Side-chain substitutions in a minibinder for a winged helix-turn-helix regulator

The site on this target, a bacterial winged helix-turn-helix transcriptional regulator, posed a mixed chemical problem: aromatic and aliphatic side chains lay among charges of both signs. A binder had to cover the nonpolar surface while accommodating the charged groups around it. All structures and binding changes described here were computed, and none was measured.

Target sequence: MSNIFLLPMKIRHLDSLFEKKVNEYLTKEVGITASQFMILFGVFKCDGLSQKTIASHLKITESAVSRQIENMVKVGYLERQVNPDNRREHILGLTTKGRKVFIEAEESLLEMEEKFFAILSKEETKQFRNILNKLLQQ

Starting binder, 70 residues: GPAEERAMYVRYIARRFGVSRELVAEGLRGSPRPTMDEVARVMYDLEDRYDPDDGDALFRDALAIVRAQQ

Here is the predicted structure of the unmutated complex.
């Protein structure tokens, strides 16, 4: 009988290690935070998203995401427009600079991911992906 | 510039999704930024349906979908 109670602690520990590496690579190689990356990714995937929708997807308050977005507009990563159909709502897009930073971040994270999982064989990586997908269907 | 931006998208899609760089370059030739963005978005939506080693098939299918919408 395996000791199933250790698995949740290992999952949390693995996530913590992975998140630490994500922040290290993004900060050192790109100069952004993981939070800024998640905002860039969300805006890239859904051009014209509102701040409300982004806050909902990130599971943080609108006021917290608003401060982050104001900073990202100031540094030139994002641009904001009033929604023509709802003047109290802003929609967001990436600037040319924001797209460049997002793509640089994706490339940095691919390098990190390659190194982080290099201890696994190709077969182990495939098995791990299949196991994760099975668990995530719940 | 536009050429530099396209080269950036070619590198990005090829590496992120495991696609032949030549295939991406040919497929995106002459494409404006909104088209390249939409190809990437469709690839994100479809990638779980493909073998990770079959990025060329993913790219061909995504490009066909985007072109059909135009």
């Amino acid at each position: 009988m395996s000791n199933i109670f250790l698995l949740p602690m290992k999952i949390r520990h693995l996530d913590s290690l992975f998140e630490k590496k994500v922040n290290e690579y993004l900060t050192k190689e790109v100069g952004i935070t993981a939070s800024q990356f998640m905002i860039l990714f969300g805006v890239f995937k859904c051009d014209g998203l509102s701040q409300k929708t982004i806050a909902s997807h990130l599971k943080i308050t609108e006021s917290a995401v608003s401060r982050q977005i104001e900073n990202m507009v100031k540094v030139g990563y994002l641009e904001r427009q009033v929604n023509p159909d709802n003047r109290r709502e802003h929609i967001l897009g990436l600037t040319t600079k924001g797209r460049k930073v997002f793509i640089e971040a994706e490339e940095s994270l691919l390098e990190m991911e390659e190194k982080f999982f290099a201890i696994l064989s190709k077969e182990e990586t495939k098995q791990f992906r299949n196991i994760l997908n099975k668990l995530l269907q719940q | 510039g536009p050429a530099e931006e396209r080269a950036m998208y070619v590198r990005y899609i090829a590496r992120r999704f495991g696609v032949s760089r030549e295939l991406v370059a040919e497929g995106l030739r002459g494409s404006p930024r909104p088209t390249m963005d939409e190809v990437a978005r469709v690839m994100y939506d479809l990638e779980d349906r493909y073998d990770p080693d079959d990025g060329d098939a993913l790219f061909r299918d995504a490009l066909a979908i985007v072109r059909a919408q135009q």

The binder met the target mainly through helices 1 and 3. Each variant was made from, and compared with, the best design at that point, called the parent. All substitutions were in the binder.

1. R11H/R15E was predicted to bind far more weakly. In the parent's helix 1, Arg11 formed a salt bridge with target Glu107, while Arg15 lay against target Leu110 and paired with Glu114. The variant could not be placed reliably on the target. Replacing two cations with a mostly neutral histidine and an acid probably suited this acidic surface poorly.

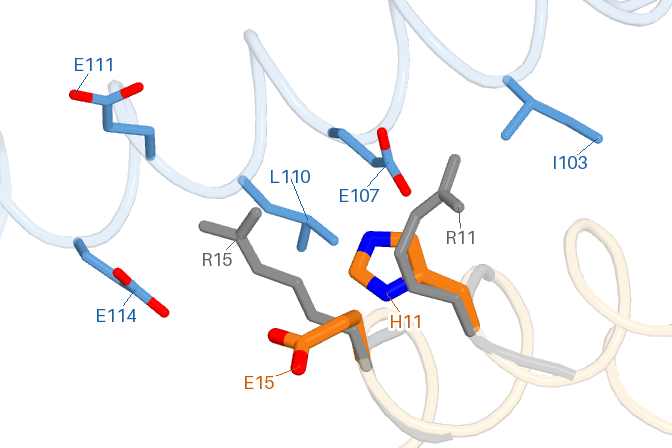
R11H/R15E overlaid on the parent's pose near target Glu107, Leu110 and Glu114, with old side chains gray, new ones orange and target residues blue. These views use one predicted model apiece and draw its polar contacts as dashes; the description keeps to bonds found in a majority of the models.

2. R33D left predicted binding about the same. Arg33, in helix 3, had rested against the like-charged target Arg99. Aspartate kept the contact and formed a salt bridge, while binder Met8 lost touch with target Lys100. The better charge match brought no clear gain, and the parent was retained.

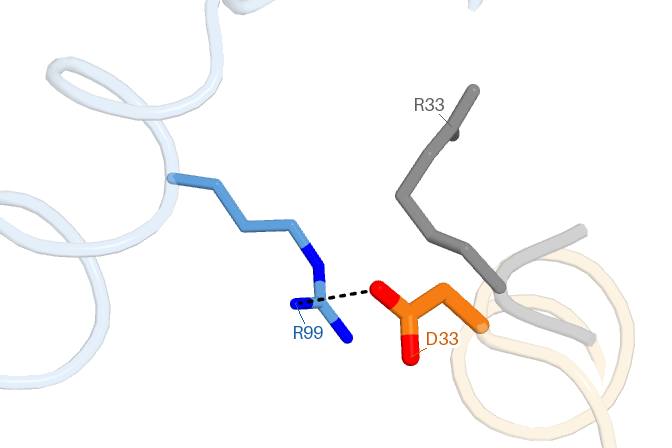
R33D beside target Arg99.

3. R16H was predicted to weaken binding. From helix 1, Arg16 had paired with target Glu106 and leaned on Leu110, whereas histidine only grazed them. The shorter, largely uncharged side chain apparently lacked the reach and charge to serve both.

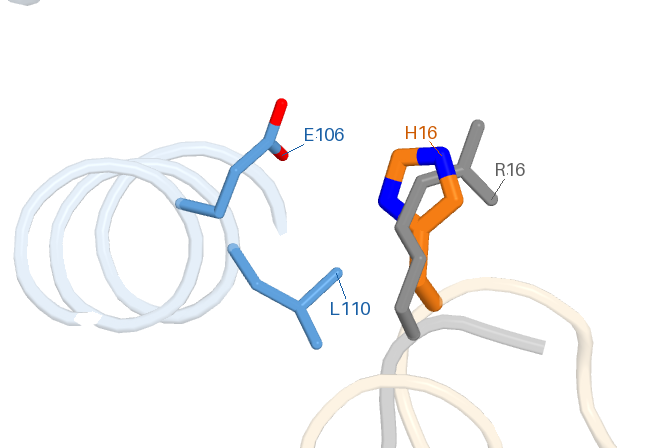
R16H with target Glu106 and Leu110.

4. For M8N/R41Y, the prediction was much weaker binding. Met8, in helix 1, had lain against target Lys100 and Ile103. Arg41, in helix 3, had hydrogen-bonded to the backbone of target Phe44 and contacted Lys45. No dependable binding arrangement emerged, and the loss could have come from removing the nonpolar methionine, the arginine or both.

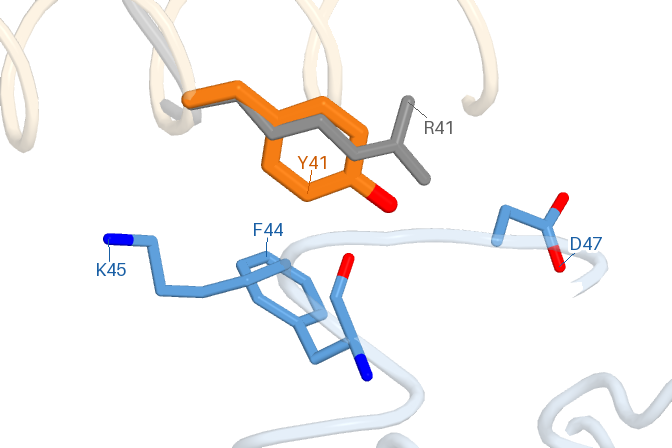
R41Y overlaid on the parent's pose near target Phe44, Lys45 and Asp47.

5. R15W alone was predicted to weaken binding sharply. The complex became too uncertain to assign new contacts. Tryptophan might in principle have covered target Leu110 as Arg15 had, but it could not form the salt bridge with Glu114. The result suggested that a flexible cation suited this acid-flanked position better than a bulky ring.

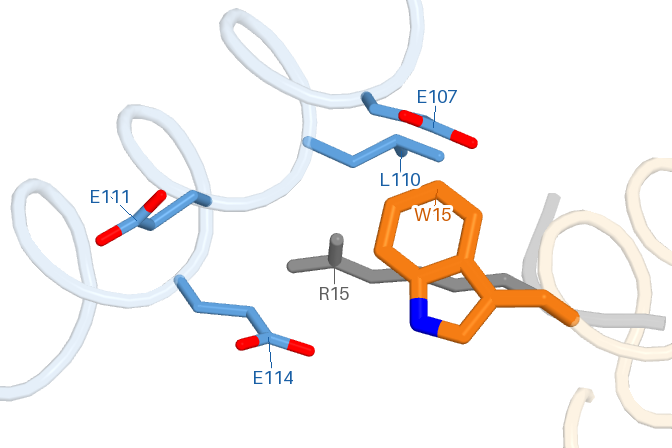
R15W near target Glu107, Leu110, Glu111 and Glu114.

6. P52L made no appreciable difference to predicted binding. Both proline and leucine at this loop position touched target Arg129. In the variant, Arg129 also gained a salt bridge with binder Asp48 and backbone hydrogen bonds involving binder Glu47 and Tyr50. These added contacts brought no evident benefit, and the substitution was not kept.

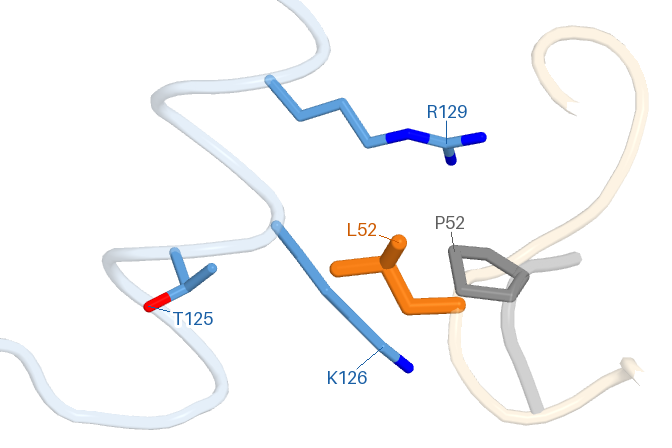
P52L near target Thr125, Lys126 and Arg129.

7. R33Y/R41E was predicted to bind much more weakly, and its position on the target was unresolved. Arg33 had contacted target Arg99, and Arg41 had donated a hydrogen bond to the target Phe44 backbone, which a carboxylate cannot do. Position 33 had already tolerated aspartate, making R41E the likelier cause, although neither substitution was tested alone.

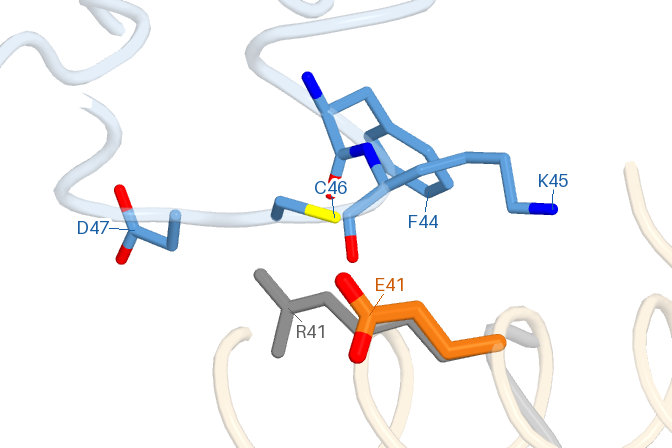
R41E overlaid on the parent's pose near target Phe44, Lys45, Cys46 and Asp47.

8. A large drop in binding was predicted for R33K/Y44E. Lysine preserved the positive charge beside target Arg99. Glutamate, however, replaced a helix 3 tyrosine that had rested on target Phe41 and hydrogen-bonded to Glu106. The variant had no trustworthy bound structure, but losing the ring and placing one acid near another offered a plausible explanation.

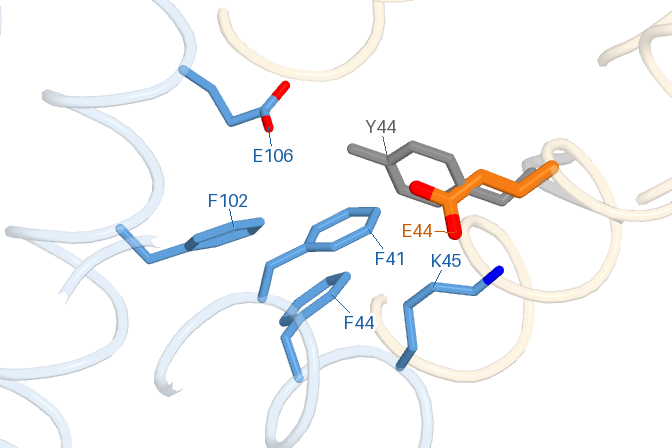
Y44E overlaid on the parent's pose near target Phe41, Phe44, Lys45 and Glu106.

9. With V39A, predicted binding was essentially unchanged. Neither valine nor alanine at this helix 3 position made persistent contact with the target, consistent with the indifference to a smaller side chain. The parent was retained.

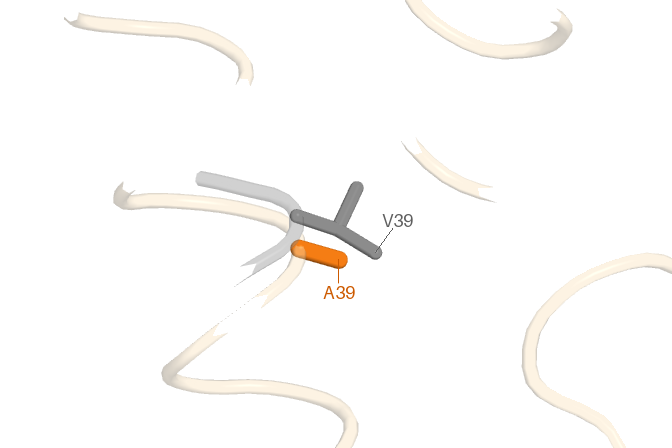
V39A, with no target residue close enough to be drawn.

10. R11K was predicted to bind about as tightly as the parent. Lysine made only marginal contact with target Glu107, where arginine had formed a salt bridge. That bridge therefore seemed dispensable, at least with the positive charge preserved. The substitution was not adopted.

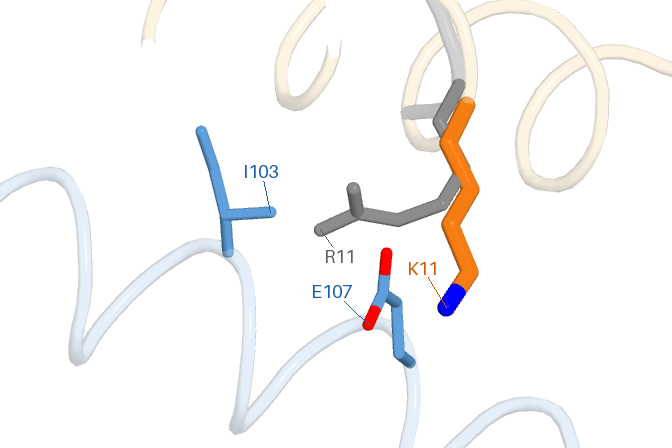
R11K near target Ile103 and Glu107.

11. S31Y/Q69R was predicted to strengthen binding and became the new parent. Position 31 lay in a loop and position 69 in helix 4, and neither engaged the target consistently before or after substitution. Direct contacts thus did not explain the gain, which could not be assigned to either substitution individually.

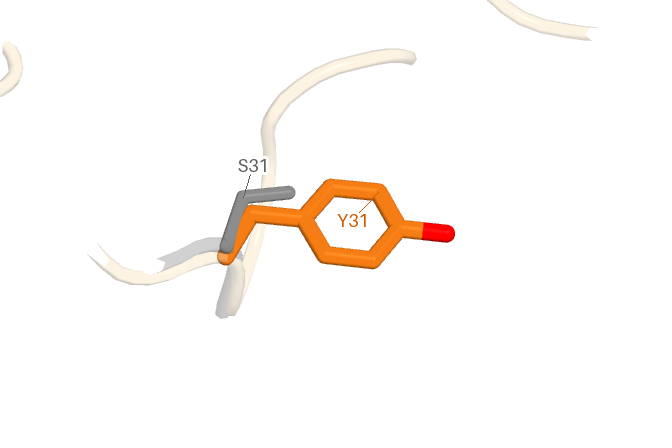
S31Y, with no target residue close enough to be drawn.

12. R33N/Y44F was predicted to bind more weakly than the new parent. Asn33 no longer engaged target Arg99. Binder Tyr44 had touched target Phe41, Phe44 and Lys45 and hydrogen-bonded to Glu106; phenylalanine kept only the two aromatic contacts. Binder Tyr12 took up a hydrogen bond to Glu106, but binder Tyr9 lost target Ile103, and binder Arg41 lost its salt bridge and packing with target Asp47. The missing hydroxyl may have contributed, though its effect was not isolated.

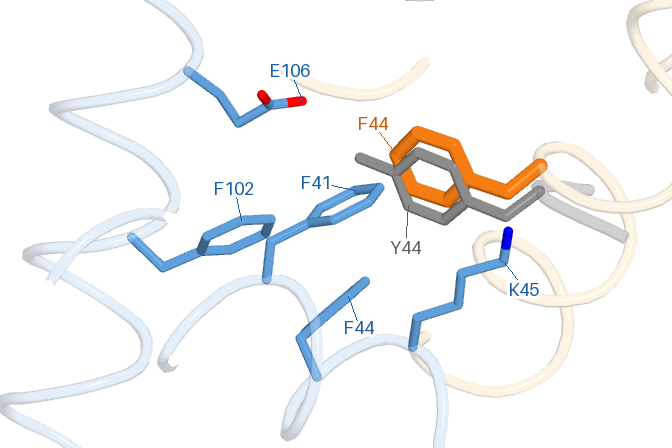
Y44F among target Phe41, Phe44, Lys45 and Glu106.

13. Y44R was predicted to weaken binding. Arginine formed a salt bridge with target Glu106 and still touched target Phe44, but gave up the tyrosine's contacts with Phe41 and Lys45. Binder Tyr12 again hydrogen-bonded to Glu106, while salt bridges from binder Arg16 to Glu106 and from binder Asp45 to target Lys45 disappeared. The new ion pair apparently displaced an existing one without making up for the lost ring.

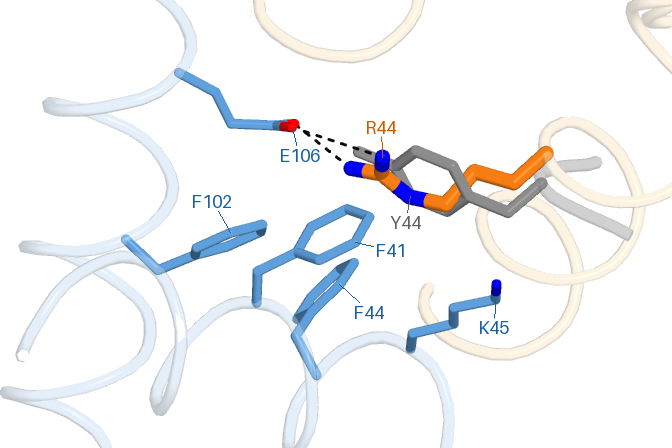
Y44R among target Phe41, Phe44, Lys45 and Glu106.

14. Y12F was predicted to bind more tightly and was carried forward as the parent. In helix 1, phenylalanine lay against target Ile103 and Glu106 just as tyrosine had, and the only contact lost was the packing of binder Arg41 against target Asp47. The parent's Tyr12 had made no hydrogen bond to the target, so removing its hydroxyl may have avoided the cost of burying an unpaired polar group.

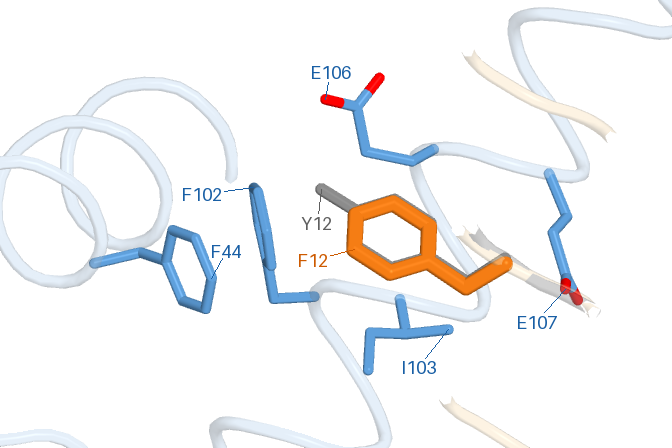
Y12F near target Phe44, Phe102, Ile103, Glu106 and Glu107.

15. R15Y/Y44L was predicted to weaken binding greatly. Arg15 contacted only target Leu110 in this parent, and tyrosine touched both Leu110 and Glu107. Leu44 stayed against target Phe41 and Phe44 but lost Lys45 and all interaction with Glu106, including the hydrogen bond. Either substitution could have been responsible: one removed a cation from an acidic neighborhood, and the other removed a ring and its hydroxyl.

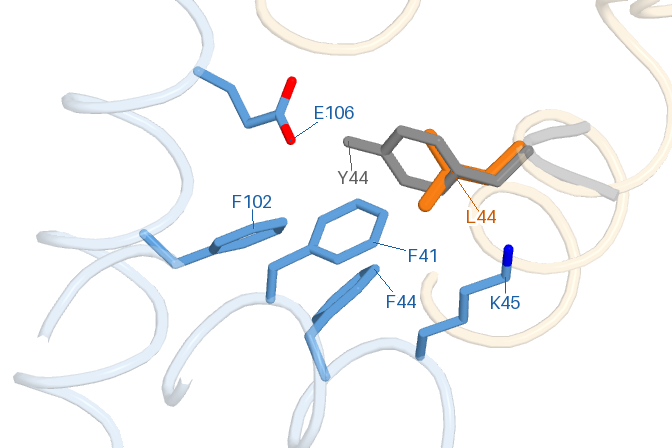
Y44L among target Phe41, Phe44, Lys45 and Glu106.

16. Y9E/R41E was predicted to bind far more weakly. In helix 1, Glu9 exchanged the tyrosine's packing against target Ile103 for a salt bridge with Arg99. Glu41 still touched target Lys45 but lost the hydrogen bond to the target Phe44 backbone. The added ion pair apparently did not offset these losses, whose separate costs remained unknown.

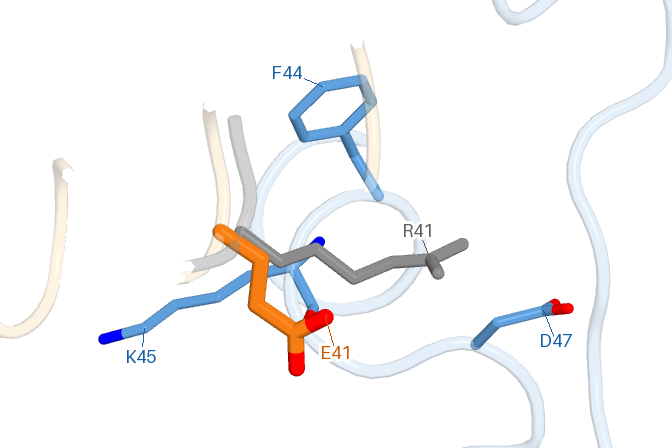
R41E near target Phe44, Lys45 and Asp47.

The best design overall was variant 14, which carried Y12F/S31Y/Q69R. It was predicted to bind far more tightly than the starting binder, and its interface was modelled with confidence.

Final sequence: GPAEERAMYVRFIARRFGVSRELVAEGLRGYPRPTMDEVARVMYDLEDRYDPDDGDALFRDALAIVRARQ

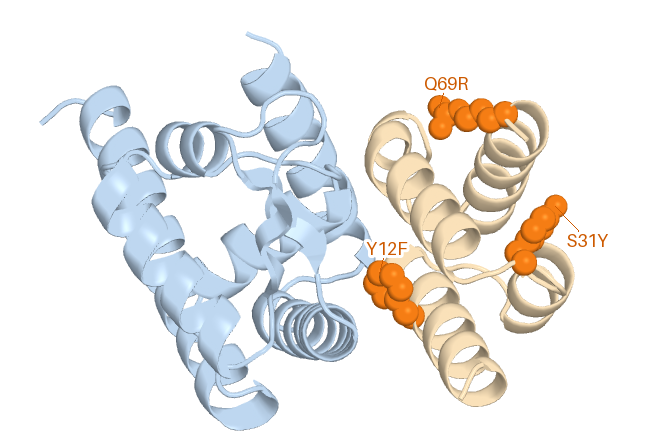
The final complex, with the target pale blue, the binder pale orange and the side chains at Y12F/S31Y/Q69R as orange spheres.

For this target, the predictions favored nonpolar coverage bordered by long, positively charged side chains. In helix 1, binder Met8, Tyr9 and Phe12 covered target Ile103, with phenylalanine preferred to tyrosine at position 12. Arginine was favored at position 15, over target Leu110, and at position 16, opposite Glu106, while position 11 accepted arginine or lysine.

In helix 3, the predictions favored tyrosine at position 44, combining aromatic packing against target Phe41 and Phe44 with a hydrogen bond to Glu106. They also supported a hydrogen-bond donor such as arginine at position 41, although it was only ever replaced alongside another residue. Binder Ala40 added packing against target Phe44, and binder Asp37 and Asp45 paired with target Arg99 and Lys45, but these three were not varied. Positions 33, 39 and 52 each tolerated a substitution.

The predictions argued against a bulky aromatic at position 15, histidine at position 16 and, on the evidence of paired substitutions, acids at positions 9, 15, 41 and 44. New salt bridges did not by themselves improve predicted binding, and variants that traded an aromatic contact for one fared worse.